# A nanobody on the charged loops of a dUTP diphosphatase

The nanobody covered a highly charged surface of the dUTP diphosphatase from Aeriscardovia sp., made mostly of loops with a strand alongside. Every structure and binding verdict here came from computation, with nothing measured.

Target sequence: MVEIEIIALQGCEDLLPSYAHPTDAAVDLRCSEDFSLESMERKAISCGIKIALPQDWAGLVLPRSGISLKRGVTVLNAPGLIDSGYRGEIKVALINFSKERQSFSRGERIAQFMAVRAEKIKFLPSLTLPPSDRGEEGFGSTGV

Starting nanobody: EVQLVESGGGLVQAGGSLRLSCVASGITIEDDMMAWYRQPPGNERDWVATIKDDIPSYADSVKGRFTVSRDNAKNTLYLQMNSLEPEDTATYYCWDVDDEIWGQGTLVTVSS

Residues are numbered sequentially along each chain, without an antibody scheme. Initially, the binder's CDR2 lay against target Glu13 and Asp14, its framework Tyr37 and Trp47 met target Arg106, and CDR3 ran along target Gly107 to Arg109. Each round altered the incumbent, the best design so far.

## CDR3 and the target's arginines

Round 1 changed the binder by Thr50Ile/Asp98Pro, and what followed for predicted binding was severe impairment. In CDR2, Thr50 had hydrogen-bonded to target Arg106, while Asp98 in CDR3 had formed salt bridges with target Arg30 and Arg109. Neither replacement could supply that chemistry, and no reliable pose emerged.

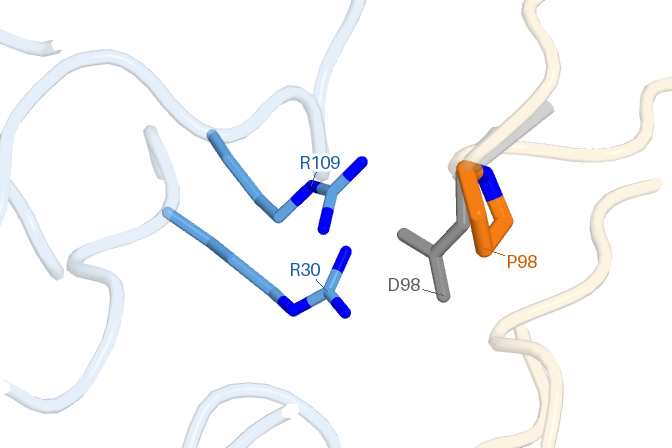
Asp98Pro laid onto the incumbent's pose near Arg30 and Arg109, with the old side chain gray, the new one orange and target residues blue. In every panel, a dashed line is a polar contact in that particular model; the text goes by what most predictions agree on, which may be fewer bonds.

In round 2, there was reason to expect that Ile55Asn/Asp98Ala/Glu100Tyr made binding much weaker. The variant could not be placed with confidence. It removed a CDR3 charge that faced target Glu108, but also the Asp98 carboxylate and the CDR2 isoleucine resting on target Glu13.

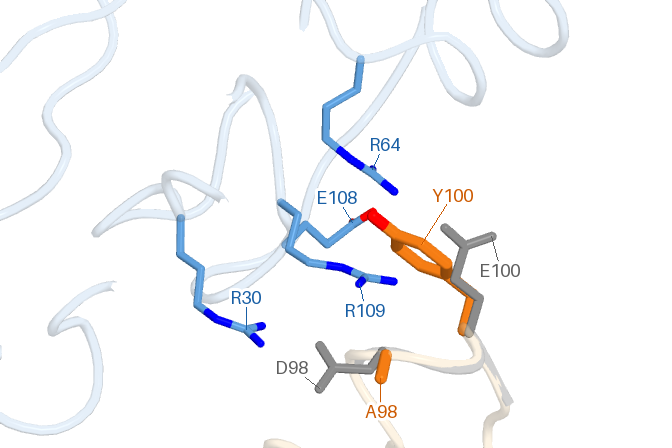
Glu100Tyr and Asp98Ala on the incumbent's pose, with target Arg30, Arg64, Glu108 and Arg109.

## The acidic patches

Predicted binding under round 3's Glu30Ser/Ser57Val/Glu100Gln was improved, and this became the incumbent. Gln100 hydrogen-bonded to target Glu108, plausibly turning a repulsion into an attraction. In CDR2, Val57 traded serine's hydrogen bonds to target Asp14 and the Gly11 backbone for packing against Gly11, Glu13 and Asp14. Binder position 30, in CDR1, made no lasting contact before or after. The credit could not be apportioned.

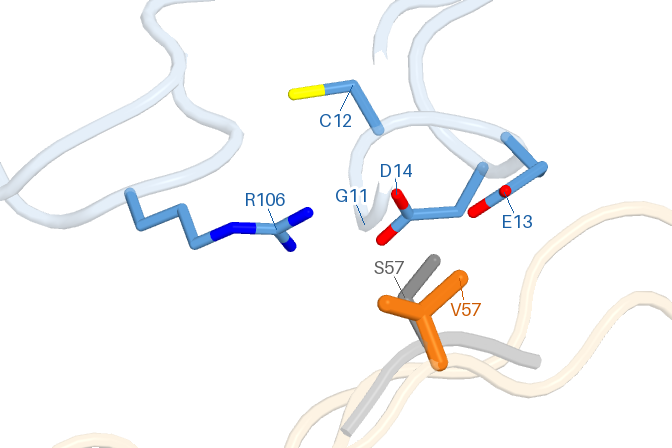
Ser57Val beside target Gly11, Glu13 and Asp14.

Round 4 brought Ile55Arg/Val97Met, and the modelled consequence was a large loss of binding. Despite its complementary charge, Arg55 only grazed target Glu13, where isoleucine had sat snugly. In CDR3, Val97 had lain against target Gly107 and Glu108, and the longer methionine kept only Gly107.

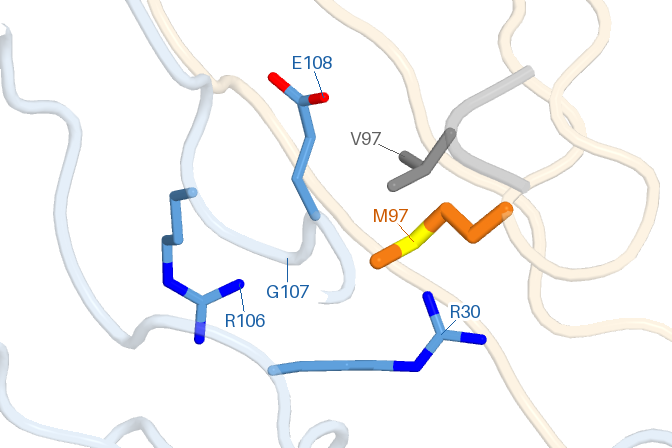
Val97Met near target Arg30, Gly107 and Glu108.

Round 5's Ile55Arg/Gln100Glu was expected to make binding weaker. Arg55 skimmed target Glu13, Asp14 and Leu16 without forming a salt bridge. Glu100 gave up the hydrogen bond to target Glu108 and again put acid beside acid, consistent with a preference for the neutral amide.

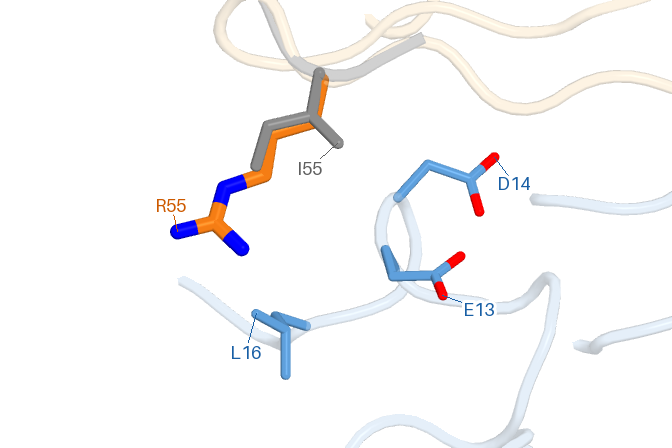
Ile55Arg with target Glu13, Asp14 and Leu16.

## Around target Arg30 and Arg106

Under Ile55Ser/Val97Leu/Asp98Tyr, in round 6, computed binding was badly impaired. No dependable complex was found. Serine offered less surface to target Glu13, leucine added bulk by target Gly107, and tyrosine had no charge for the arginine pair, so any of them could have contributed.

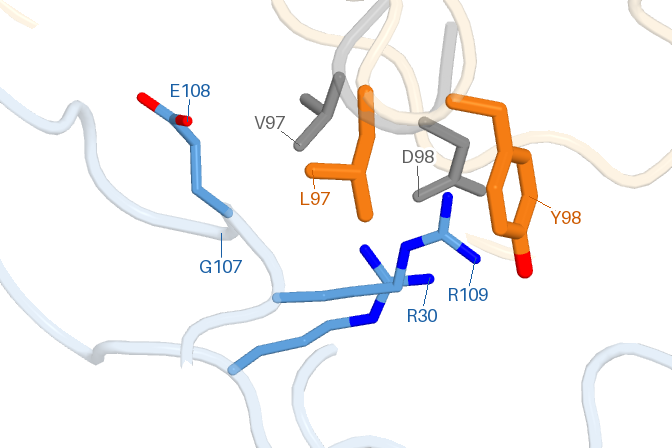
Val97Leu and Asp98Tyr on the incumbent's pose, near target Arg30, Gly107, Glu108 and Arg109.

The changes in round 7 were Met33Trp/Thr50Ala/Asp98Glu, and a steep fall in predicted binding followed. Met33, in CDR1, had nestled against target Asp14, Arg30 and Gly107, where a rigid indole may not have fitted. Alanine removed the hydroxyl serving target Arg106, and glutamate lengthened the CDR3 acid. With the pose unresolved, these remained conjectures.

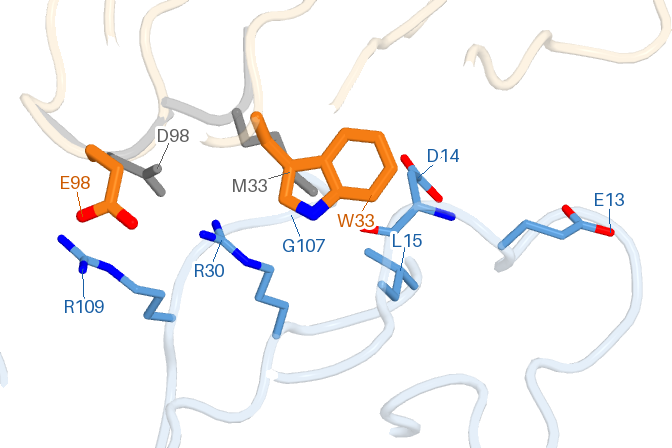
Met33Trp and Asp98Glu on the incumbent's pose, among target Asp14, Arg30, Gly107 and Arg109.

For round 8, the expectation was that Thr50Tyr/Asp98Glu made binding weaker. Tyr50 lay against target Arg106 and hydrogen-bonded to its backbone, but lacked threonine's contact with target Asp14. Glu98 kept the salt bridge to target Arg30 and lost Arg109, suggesting that reach mattered as well as charge.

The disturbance spread. Binder Tyr37 lost its bond to the target's Arg106 backbone, Gln100 its bond to Glu108, and Val57 its contact with Glu13, while framework Asp46 came close to the like-charged target Asp34.

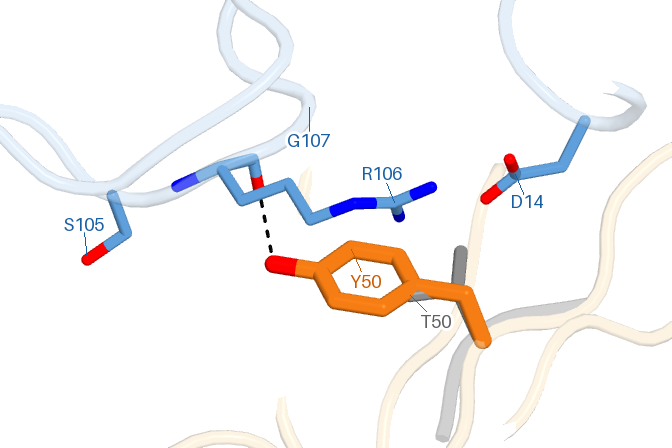
Thr50Tyr beside target Asp14 and Arg106.

Modelled binding under round 9's Met33Val/Thr50Leu/Val57Thr was greatly impaired, and the binder's position became uncertain. Valine shortened the side chain reaching target Asp14, Arg30 and Gly107, while leucine could not hydrogen-bond to target Arg106. Thr57 kept valine's shape but was more polar.

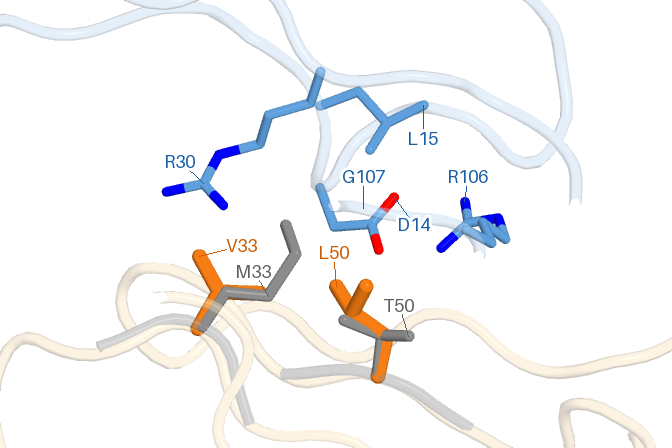
Met33Val and Thr50Leu on the incumbent's pose, with target Asp14, Arg30, Arg106 and Gly107.

## Over the target's glycines

Round 10 introduced Val57Met/Val97Phe, and the predicted result was much poorer binding. The two valines had rested against target Gly11 and Gly107 respectively. At a glycine, a partner sits close to the backbone, so larger side chains may have held the surfaces apart, though no trustworthy pose was available to confirm it.

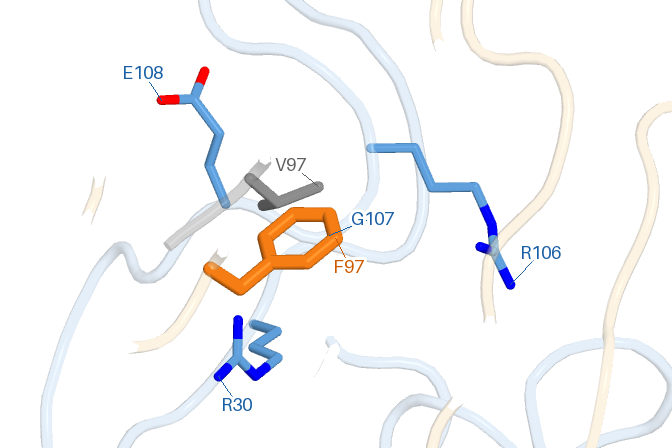
Val97Phe near target Arg30, Gly107 and Glu108.

There was reason to think that round 11's Ile55Val/Val57Ile/Asp98Tyr made binding far weaker. The CDR2 changes merely removed one carbon and added another along the target's Gly11 to Asp14 stretch. Losing the Asp98 salt bridges seemed the likelier cause, but the complex was too uncertain to tell.

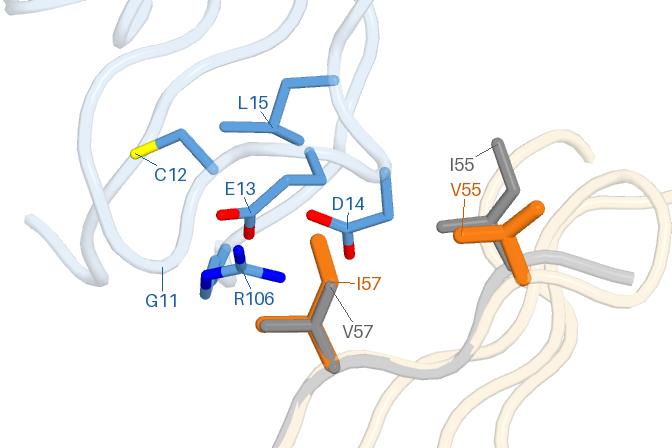
Val57Ile and Ile55Val on the incumbent's pose, along target Gly11 to Leu15.

With Thr50Pro/Val97Thr/Asp98Asn in round 12, predicted binding was sharply impaired and no convincing arrangement appeared. Asparagine preserved aspartate's size without its charge for target Arg30 and Arg109. Proline, however, also removed the hydroxyl facing target Arg106, and Thr97 put a polar group by target Gly107, so charge was not tested alone.

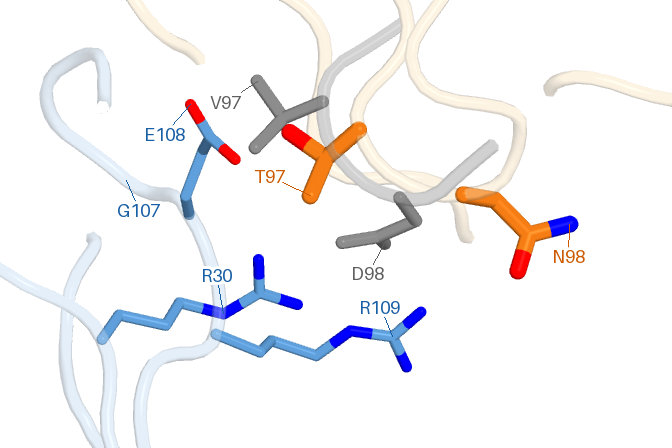
Val97Thr and Asp98Asn on the incumbent's pose, with target Arg30, Gly107, Glu108 and Arg109.

## The Asp14 loop and the Glu108 edge

In round 13 the binder was changed by Lys52Arg/Val97Ala, and computed binding was enhanced, giving a new incumbent. Lys52, in CDR2, had only brushed target Asp14, Ser18 and Arg30. Arg52 hydrogen-bonded to Ser18 and the backbones of Asp14 and Leu16, and lay against Asp14 and Arg30. Its guanidinium can donate in several directions, which probably outweighed the nearby positive charge of Arg30.

Ala97 lost valine's packing, keeping only faint contact with target Arg30 and Gly107, while binder Tyr37 settled back against target Asp34.

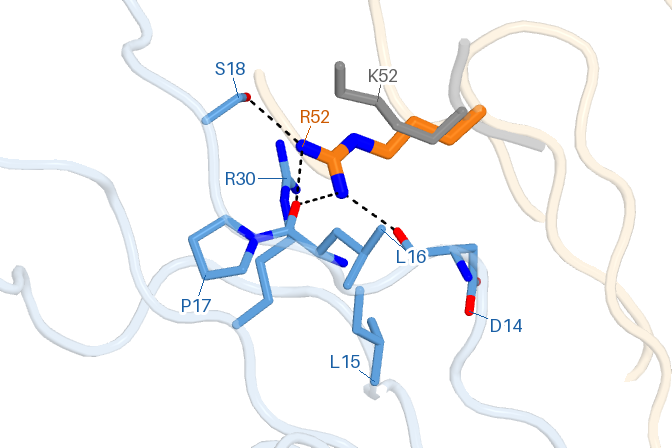
Lys52Arg with target Asp14, Leu16, Ser18 and Arg30.

Round 14's Pro56Ala/Ala97Pro was expected to make binding stronger, and both changes were kept. Pro97 rested on target Glu108, and its ring may also have stiffened CDR3 just before Asp98. Position 56, in CDR2, had no steady contact either way, although neighbouring Ile55 gained target Asp14. Arg52 no longer packed against target Arg30, nor Gln100 against Glu108, so the contacts only partly explained the gain.

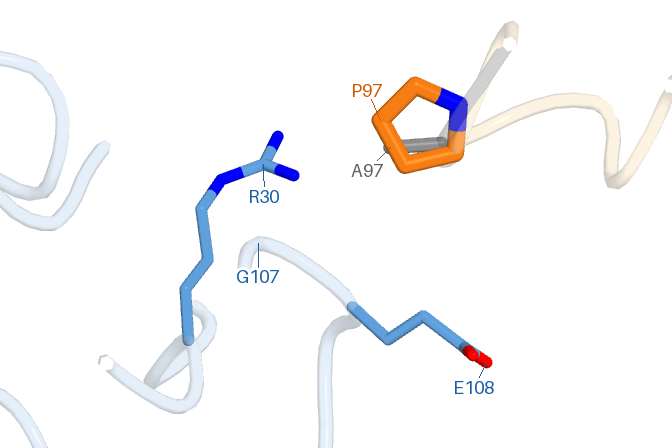
Ala97Pro near target Arg30, Gly107 and Glu108.

Predicted binding under round 15's Arg52Asp/Val57Arg was heavily impaired, with no credible pose. Aspartate could not donate arginine's hydrogen bonds and brought negative charge toward target Asp14. Arg57 put a long, charged chain where compact valine had met target Gly11 and Asp14.

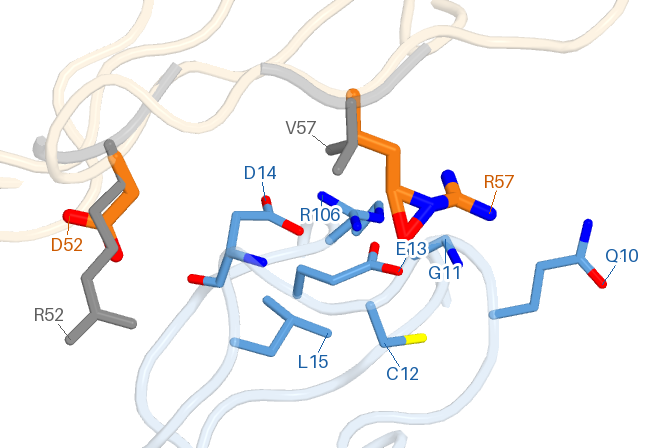
Arg52Asp and Val57Arg near target Gly11, Glu13, Asp14 and Arg106.

Round 16 applied Arg52His/Val57Ala, and what followed in the model was weaker binding. His52 still lay against target Asp14 and bonded to its backbone, but lost Leu16 and Ser18, presumably being too short. Ala57 kept target Asp14 and lost Gly11, and binder Met33 slipped off Asp14.

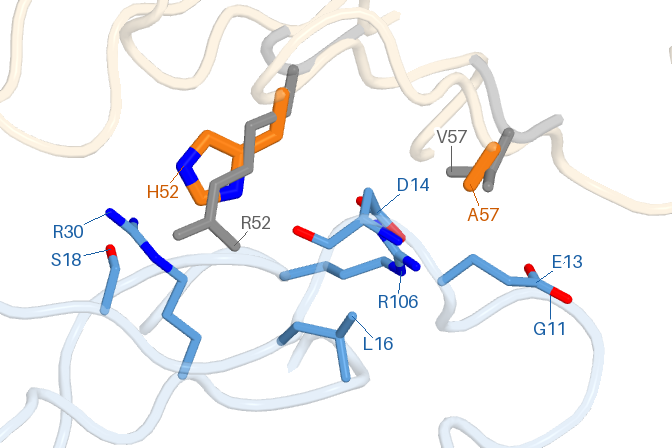
Arg52His and Val57Ala with target Gly11, Asp14, Leu16 and Ser18.

## The interface as a whole

The best design was that of round 14, carrying Glu30Ser/Lys52Arg/Pro56Ala/Ser57Val/Val97Pro/Glu100Gln relative to the start. It was predicted to bind far better than the starting nanobody, with a confidently modelled interface.

Final nanobody: EVQLVESGGGLVQAGGSLRLSCVASGITISDDMMAWYRQPPGNERDWVATIRDDIAVYADSVKGRFTVSRDNAKNTLYLQMNSLEPEDTATYYCWDPDDQIWGQGTLVTVSS

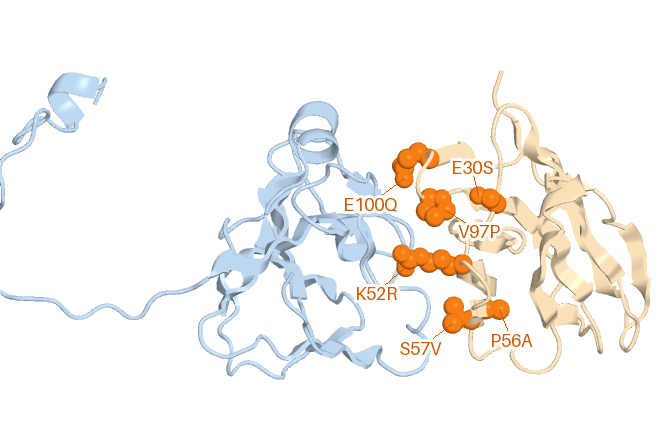
The final complex, target pale blue and binder pale orange, with side chains that differ from the start as orange spheres.

Because changes always came in groups, each preference remained an inference. The predictions favored aspartate at binder position 98, bridging target Arg30 and Arg109; every variant that replaced it fared worse. They favored arginine at 52 as a long hydrogen-bond donor to the target's Asp14 to Ser18 loop, threonine at 50 for target Arg106, and neutral glutamine at 100 beside target Glu108.

Around those polar anchors they favored close nonpolar packing from the binder's Met33, Ile55, Val57 and a compact residue at 97, with proline in the best design. Binder Tyr37, Trp47 and Trp95 also lined the interface but were never varied. The things to avoid were extra bulk at 57 or 97, an acid at 52 or 100, and arginine at 55 or 57, where a nearby target acid was not enough to make a positive charge pay.